# Antibody Fv design against a Lactiplantibacillus cupin

A loop glutamate, salt-bridged to an arginine of the starting antibody, marked the site on this target, a cupin type-2 domain-containing protein from Lactiplantibacillus. All structures and binding changes were computed, and none was checked by experiment.

Target: MAVTKIDLKTTMNYQEHAITSKSFARKLGIELPFAMYAMAAGESISAEQSTLTRLFEVVDGTLTVRLATETDQEVHAGEMLVVPAHTVHTLVAEQPCQFIQLETK

Starting Fv: VH: QVQLVQSGAEVKKPGSSVKVSCKASGYTSNIYRMSWVRQAPGQGLEYLGIINSVLGTANYNEKFKGRVTITADKSTSTAYMELSSLRSEDTAVYYCARQPYSSGPGGKNEEVWGQGTMVTVSS VL: DVVMTQSPLSLPVTLGQPASISCRSSQSLYFSDGTNLLYWFQQRPGQSPRRLIYEASNRDSGVPDRFSGSGSGTDFTLKISRVEAEDVGVYYCMQAFEDPRTFGQGTKLEIK

Computed backbone of the complex, before any changes:
Amino acid sequence: MAVTKIDLKTTMNYQEHAITSKSFARKLGIELPFAMYAMAAGESISAEQSTLTRLFEVVDGTLTVRLATETDQEVHAGEMLVVPAHTVHTLVAEQPCQFIQLETK
Amino acid sequence: QVQLVQSGAEVKKPGSSVKVSCKASGYTSNIYRMSWVRQAPGQGLEYLGIINSVLGTANYNEKFKGRVTITADKSTSTAYMELSSLRSEDTAVYYCARQPYSSGPGGKNEEVWGQGTMVTVSS
Amino acid sequence: DVVMTQSPLSLPVTLGQPASISCRSSQSLYFSDGTNLLYWFQQRPGQSPRRLIYEASNRDSGVPDRFSGSGSGTDFTLKISRVEAEDVGVYYCMQAFEDPRTFGQGTKLEIK
């Protein structure tokens, strides 16, 4: 496997009224899901959950993560949120944001 | 508008497999999340599973986990559902449905269903 | 699995009269900030299902305003204020709170 550097600040482009994504896992030989998202203002990804632990690292803007039994979490650039397996969550971009999503055991 | 077009009806013998395709077309043809639901004749709706097109991972209804495989080909905007070890009780109409990422109003995030694929399993 | 129970299973209605369909879940579907992960579908005879209501109370685009959804937690209702001939079909509730997503048994709406 080649050593690879990813420039997180320049990898994604926003698209108006859309969510864009890039998956890195297969191309880099990473077994578990690894992707980056750019969400335009007002976009959301509703009612997600995984059989794996999800890690969200915000690269730009703020990601709001809505949870069923807890107060909403605002994840600012430079912060990471760990969401346990089988935890329903909704991702909201009140303002434009970019983040990494990784899954692990 | 996004449209989902499924492959044609199939007649299968018990013990065989079937693979149903679901092609997205329209202004984006992005499949985002694609779910599969079936309906036996005269019966209600039954969920099979869902694939997230970005991650290529699928979650299955445990009732079918050993027999169902859901995949996607992003280059052709097509999702697939394969059901193995077919039995007569698998006779049903199989639907695909595109699940939006966003939940708000407006056409771009609208949930869309395919026309259905009749799979008949008979000896 | 979350069990979804609809009532009634058969609903004969006179044209122009209201109709009401109940859906109950075996666990709360309340997610956050008034959001409930409960959805309503209509299936007209010979057609694919069509989503009418998302997150308990929001109508999809192109759904007539005579359809409304309400409820929270475990109890949900779909109402049709004035039934029209085109409303004939089977109505399903579905939860998306827990995998696998599960449907109610369906309510067959018929014109008397």

Antibody residues are labelled HC (heavy chain) or LC (light chain), and unlabelled residues belong to the target. Numbering is sequential along each chain. Each trial was compared with the parent, the best design so far, and its substitutions were kept only where stated.

## 1. HC Val54→Arg / HC Lys108→Gln / LC Phe31→Ala / LC Phe97→Leu

HC Val54 rested against Ser21, HC Lys108 grazed His17, and LC Phe97 met Ala68. LC Phe31 lay across Arg66–Ala68 and Val88–Thr90. Predicted binding was far weaker, and the complex could not be modelled reliably. Losing the broad LC Phe31 contact was a plausible cause, though not an isolated one.

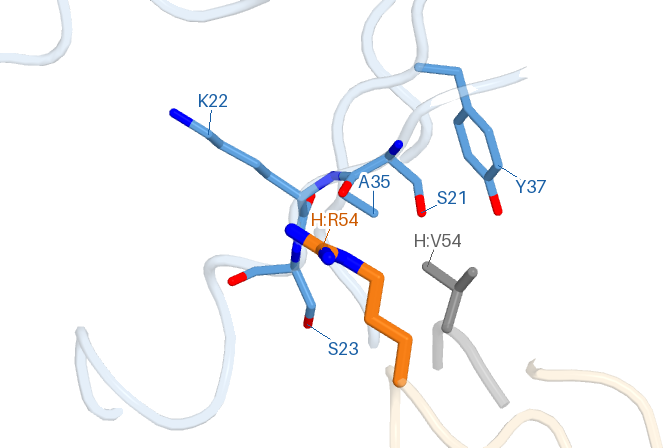
HC Val54→Arg overlaid on the parent's pose near Ser21 and Tyr37, with the old side chain gray, the new one orange and target residues blue. Dashes in these pictures mark polar contacts in a single prediction; the text goes by what most predictions agree on, which may be fewer bonds.

## 2. LC Ser32→Thr

This CDR-L1 serine lightly touched Arg66, Leu67 and Asp72. Computed binding hardly moved. Threonine hydrogen-bonded to the Glu70 backbone and HC Pro105 reached Gly42, while LC Phe31 left Thr90, perhaps an even trade.

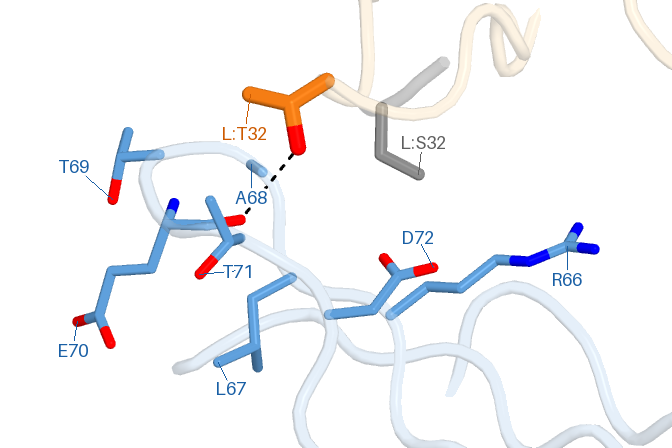
LC Ser32→Thr beside the target stretch from Arg66 to Asp72.

## 3. LC Phe31→Arg

The CDR-L1 ring covered the patch around Leu67, Ala68 and Val88. Replacing it was predicted to diminish binding sharply. No dependable structure emerged, but a positive charge probably suited neither this largely nonpolar surface nor neighbouring Arg66.

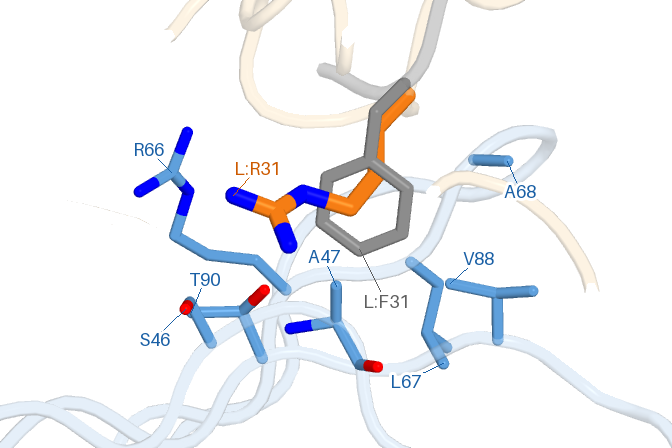
LC Phe31→Arg overlaid on the parent's pose among Arg66, Leu67, Ala68 and Val88.

## 4. HC Tyr101→Asn / LC Thr35→Trp / LC Phe97→Met

HC Tyr101 leaned on Ile45 and LC Phe97 on Ala68, while LC Thr35 had no steady partner. Predicted binding stayed about level. Asparagine and methionine only skimmed the target, but tryptophan settled against Arg66, and HC contacts formed with Gln101 and Ser44. These gains may have masked the losses.

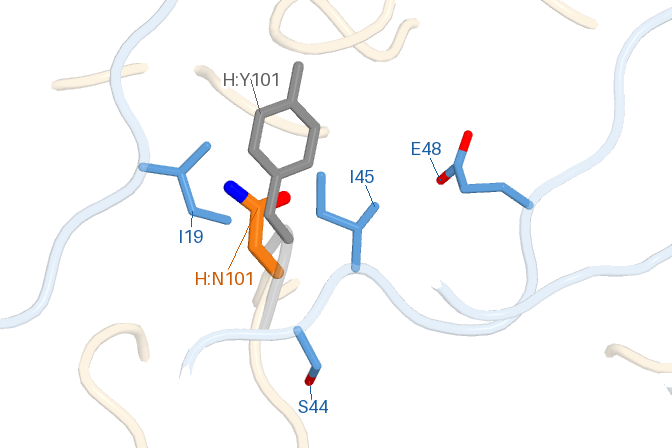
HC Tyr101→Asn near Ile19, Ser44, Ile45 and Glu48.

## 5. HC Arg33→Glu / HC Pro100→Gly / HC Tyr101→Phe

HC Arg33, in CDR-H1, made the salt bridge to Glu48 and hydrogen-bonded to the Ser46 backbone. In CDR-H3, HC Pro100 had no stable contact and HC Tyr101 touched Ile45. The variant was a poorer predicted binder, with an uncertain placement. Repulsion from Glu48 was a likely contributor, although glycine could also have loosened CDR-H3.

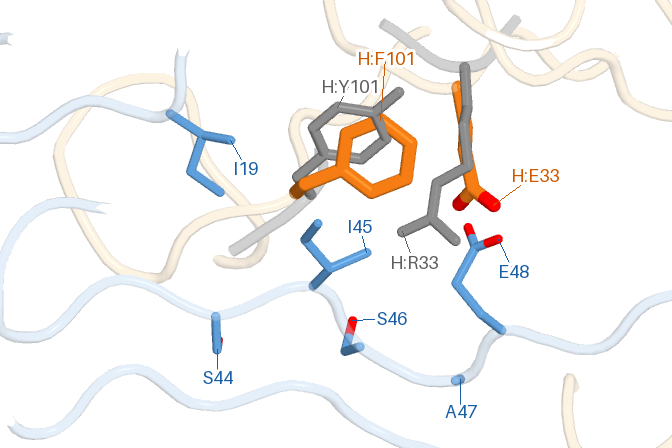
HC Arg33→Glu / HC Tyr101→Phe overlaid on the parent's pose by Ile45, Ser46 and Glu48.

## 6. HC Tyr101→Phe / LC Phe97→Leu / LC Arg101→Pro

HC Tyr101 contacted Ile45, LC Phe97 contacted Ala68, and LC Arg101 brushed Ala47. Computed binding went down steeply, leaving no trustworthy model. These modest contacts did not explain so large a loss; proline may have distorted CDR-L3.

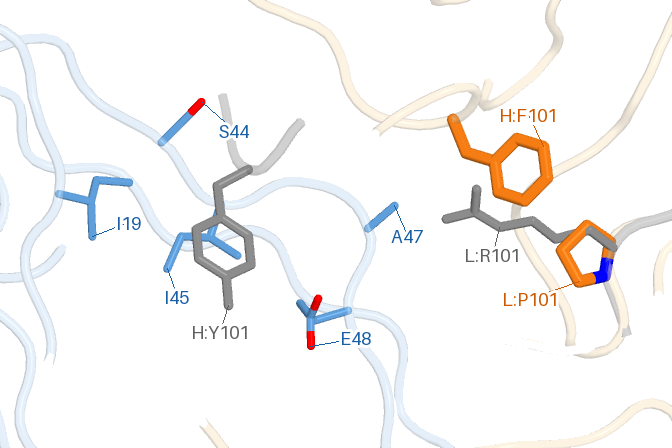
HC Tyr101→Phe / LC Arg101→Pro overlaid on the parent's pose near Ile45, Ala47 and Glu48.

## 7. HC Arg33→Leu / LC Tyr30→Phe / LC Phe31→Ala / LC Phe97→Leu

HC Arg33 held Ser46 and Glu48, both LC phenylalanines met the Ala68 patch, and LC Tyr30 had no lasting contact. Together the substitutions were expected to hurt binding badly. The binding geometry was unresolved, but removing both the salt bridge and the aromatic packing probably undermined each chain's hold.

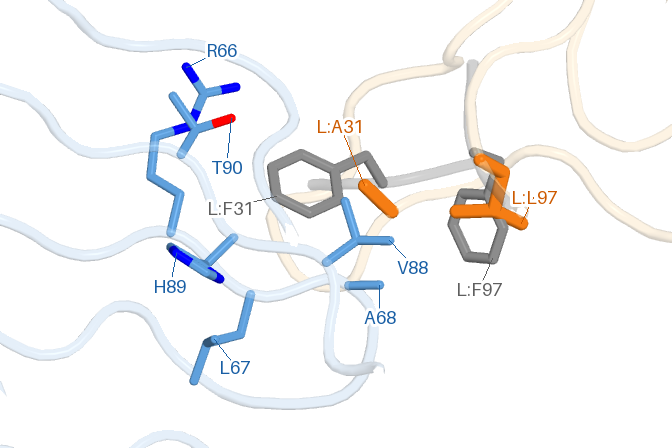
LC Phe31→Ala / LC Phe97→Leu overlaid on the parent's pose against Arg66–Ala68 and Val88–Thr90.

## 8. LC Asp33→Lys

This CDR-L1 aspartate sat at the edge of Arg66. Predicted binding was much stronger, and the variant became the parent. Lysine lay along Arg66 and formed a salt bridge with Asp72, suggesting that the target's acid mattered more here than its arginine. Elsewhere, new contacts included a further hydrogen bond from HC Arg33 to Ser46.

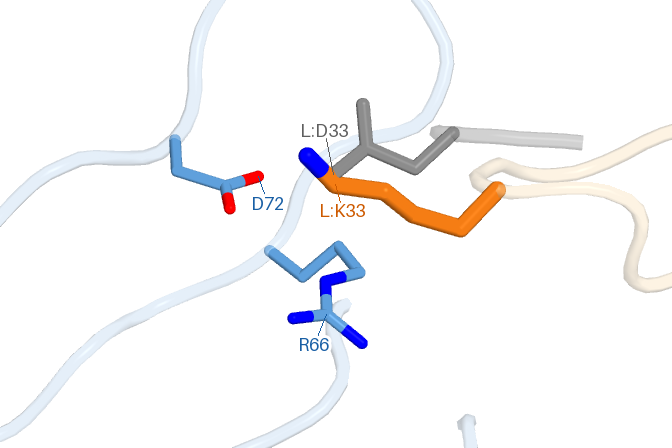
LC Asp33→Lys with Arg66 and Asp72.

## 9. HC Ile31→Asn / HC Asn52→Phe / HC Leu55→Thr / HC Gly106→Asn

HC Ile31 covered Ile19–Ser21, and HC Asn52 hydrogen-bonded to Glu48. HC Leu55 touched Pro33, Gln101 and Glu103, while HC Gly106 grazed His17 and Glu43. Computed binding went up, and all four substitutions were carried forward.

HC Asn31 hydrogen-bonded to Ser21 and the Ile19 backbone, plausibly a better match for that strand's polar groups. HC Phe52 pressed against Glu48, HC Thr55 retained Pro33, HC Asn106 met His17, and the HC Gly104 backbone bonded to Ser44. No single substitution could be credited.

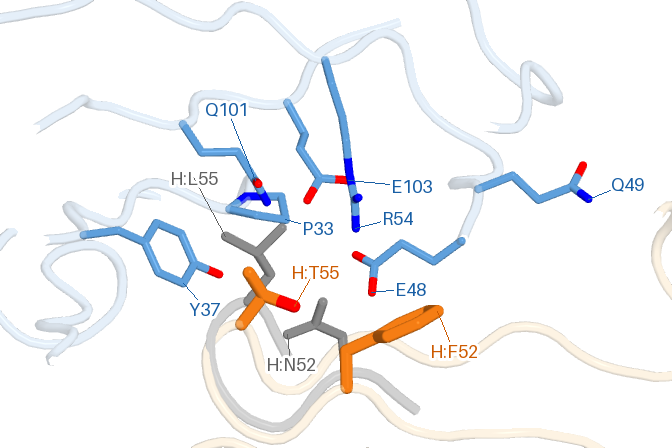
HC Asn52→Phe / HC Leu55→Thr near Pro33, Glu48, Gln101 and Glu103.

## 10. HC Tyr101→Phe

The tyrosine now rested on both Tyr37 and Ile45. Removing its hydroxyl left predicted binding essentially unchanged. Phenylalanine kept both contacts, reached Ile19 and made a backbone hydrogen bond with Ser46, so the ring appeared sufficient.

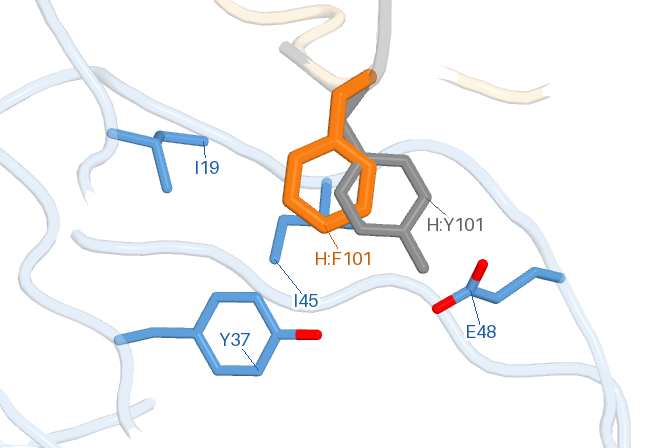
HC Tyr101→Phe among Ile19, Tyr37, Ile45 and Glu48.

## 11. HC Arg33→Trp / HC Phe52→His / HC Thr57→Phe / LC Phe97→Thr

HC Arg33 gripped Ser46 and Glu48, HC Phe52 flanked Glu48, and HC Thr57 touched Pro33. The LC Phe97 backbone bonded to Gln49. This set was predicted to diminish binding.

Tryptophan lay against Ile45 and Glu48 without arginine's polar bonds, and histidine merely brushed Arg54. HC Phe57 added Leu52, and the Gln49 bond survived with LC Thr97. The losses around Glu48 probably outweighed the extra packing.

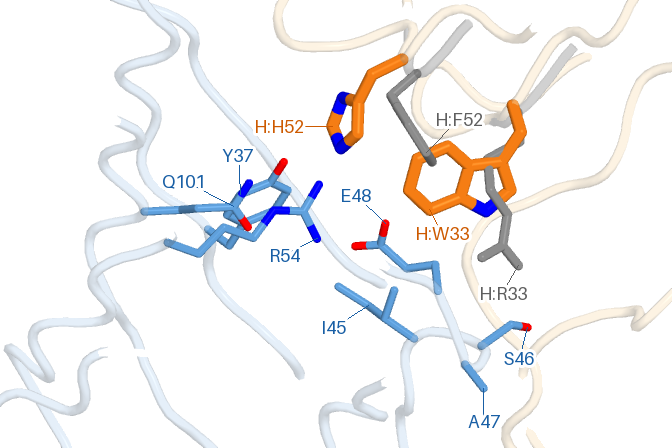
HC Arg33→Trp / HC Phe52→His around Ile45, Ser46, Glu48 and Arg54.

## 12. HC Val54→Asn / HC Asn106→Leu / LC Ser32→Gln

HC Val54 nestled against Ser21 and Tyr37, its backbone bonded to Ser23, and HC Asn106 touched His17. LC Ser32 met Arg66 and bonded to the Leu67 and Thr69 backbones. Predicted binding was weaker.

HC Asn54 exchanged those contacts for a hydrogen bond to Tyr37, leucine kept His17, and glutamine traded Thr69 for Asp72. Lost valine packing may have contributed, as may a newly close approach between the positive charges of LC Lys33 and target Arg66.

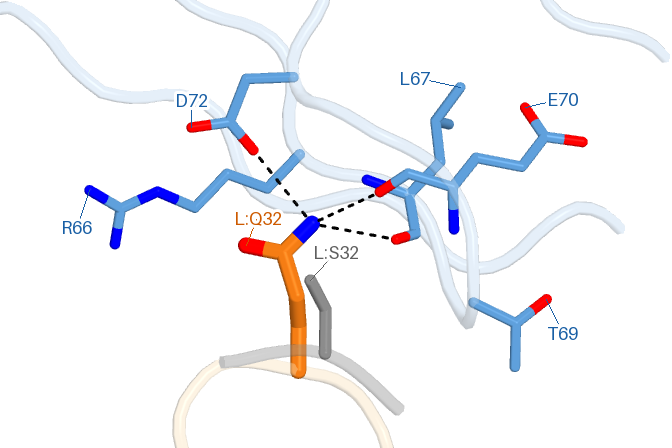
LC Ser32→Gln beside Arg66, Leu67, Thr69 and Asp72.

## 13. HC Tyr101→Asn

The ring spanning Tyr37 and Ile45 was replaced by asparagine, this time alone. Computed binding went down. Backbone hydrogen bonds to Ser46 apparently could not replace the aromatic packing. In trial 4, companion substitutions may have compensated, and that parent's tyrosine was not yet packed against Tyr37.

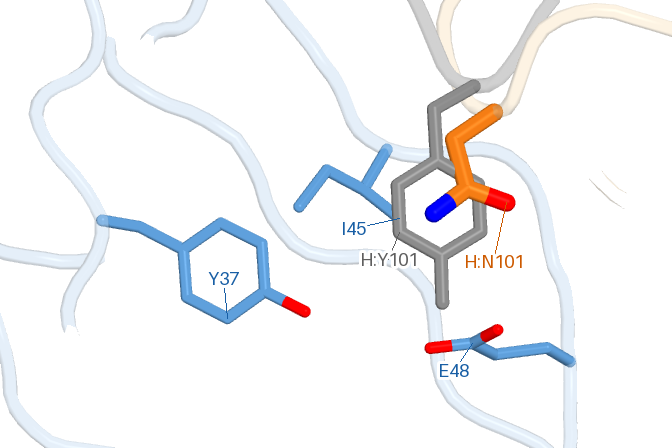
HC Tyr101→Asn with Tyr37, Ile45 and Glu48.

## 14. LC Phe31→Arg

In the current parent, the phenylalanine still bridged Arg66–Ala68 and Val88–Thr90. Arginine again made a far poorer predicted binder that could not be placed reliably. Gains elsewhere seemed not to have reduced the need for this ring.

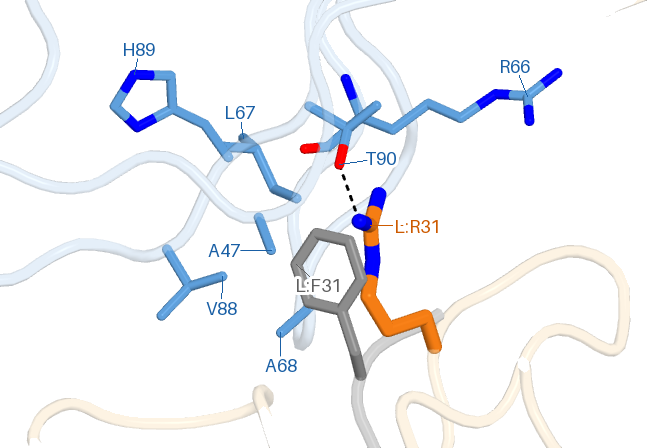
LC Phe31→Arg overlaid on the parent's pose by Arg66, Ala68, Val88 and His89.

## 15. HC Ser103→Arg / HC Pro105→Arg / LC Asp99→Glu

HC Ser103 hydrogen-bonded to Ser44, HC Pro105 sat on Gly42, and LC Asp99 touched Gln49. The combination was predicted to boost binding and became the parent.

The HC Arg103 backbone bonded to Glu43, HC Arg105 grazed His17, and LC Glu99 kept Gln49. HC Arg33 gained packing against Glu48, but CDR-H3 lost earlier hydrogen bonds to Glu43 and Ser44. The contacts did not clearly explain the gain; positive charge near Glu43 may have contributed.

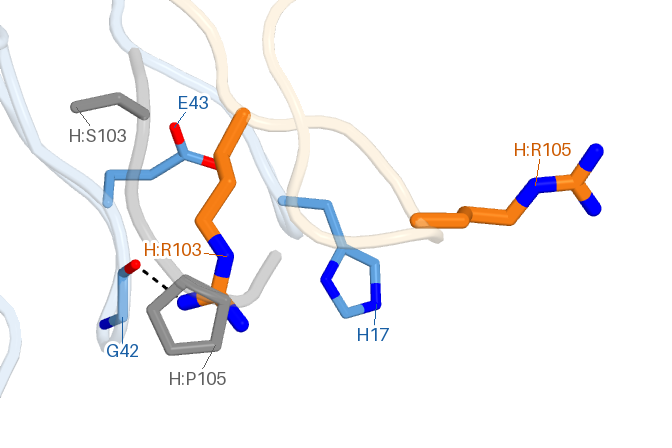
HC Ser103→Arg / HC Pro105→Arg near His17, Gly42 and Glu43, with the old binder overlaid on the new pose.

## 16. HC Arg33→His

The arginine hydrogen-bonded to Ser46 and lay against its salt-bridge partner, Glu48. Predicted binding was far weaker with histidine. It still touched and hydrogen-bonded to Glu48, but the salt bridge and Ser46 bonds vanished, as did the bond from HC Tyr101 to Glu48. Shorter and mostly neutral, histidine probably lacked both the reach and the charge.

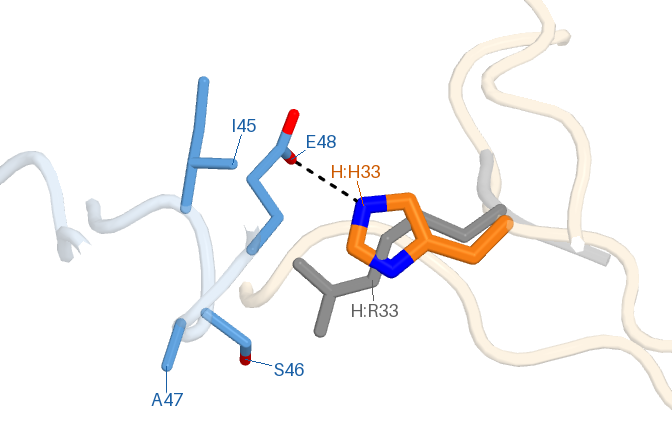
HC Arg33→His beside Ile45, Ser46, Ala47 and Glu48.

## What the predictions favored

The best design came from trial 15 and included the substitutions from trials 8 and 9. Its predicted binding was far stronger than that of the starting Fv, and its interface was modelled with confidence.

Final Fv: VH: QVQLVQSGAEVKKPGSSVKVSCKASGYTSNNYRMSWVRQAPGQGLEYLGIIFSVTGTANYNEKFKGRVTITADKSTSTAYMELSSLRSEDTAVYYCARQPYSRGRNGKNEEVWGQGTMVTVSS VL: DVVMTQSPLSLPVTLGQPASISCRSSQSLYFSKGTNLLYWFQQRPGQSPRRLIYEASNRDSGVPDRFSGSGSGTDFTLKISRVEAEDVGVYYCMQAFEEPRTFGQGTKLEIK

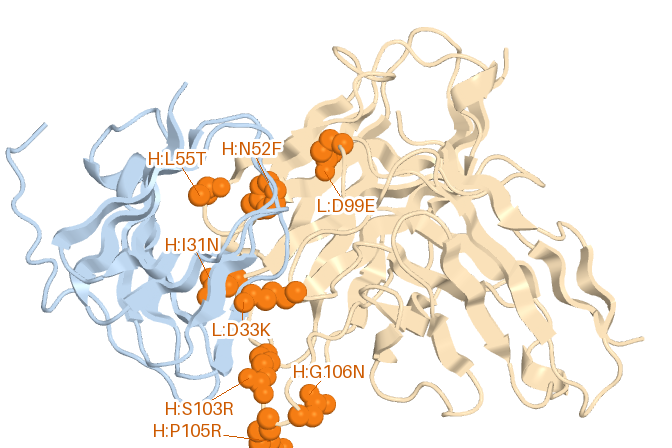
The final complex, with the target pale blue, the binder pale orange and side chains that differ from the start as orange spheres.

Single substitutions gave the clearest guidance. The predictions favored HC Arg33 for reaching Glu48 and Ser46, LC Phe31 for covering the patch around Ala68 and Val88, and LC Lys33 for pairing with Asp72. They also preferred a ring at HC 101, either tyrosine or phenylalanine, against Tyr37 and Ile45.

Support for hydrogen-bonding HC Asn31, aromatic HC Phe52 and a more positive CDR-H3 was less direct, since each arrived in a group. The predictions argued against giving up arginine at HC 33, or replacing the LC Phe31 or HC Tyr101 ring with a charged or small side chain, even where the replacement offered new hydrogen bonds.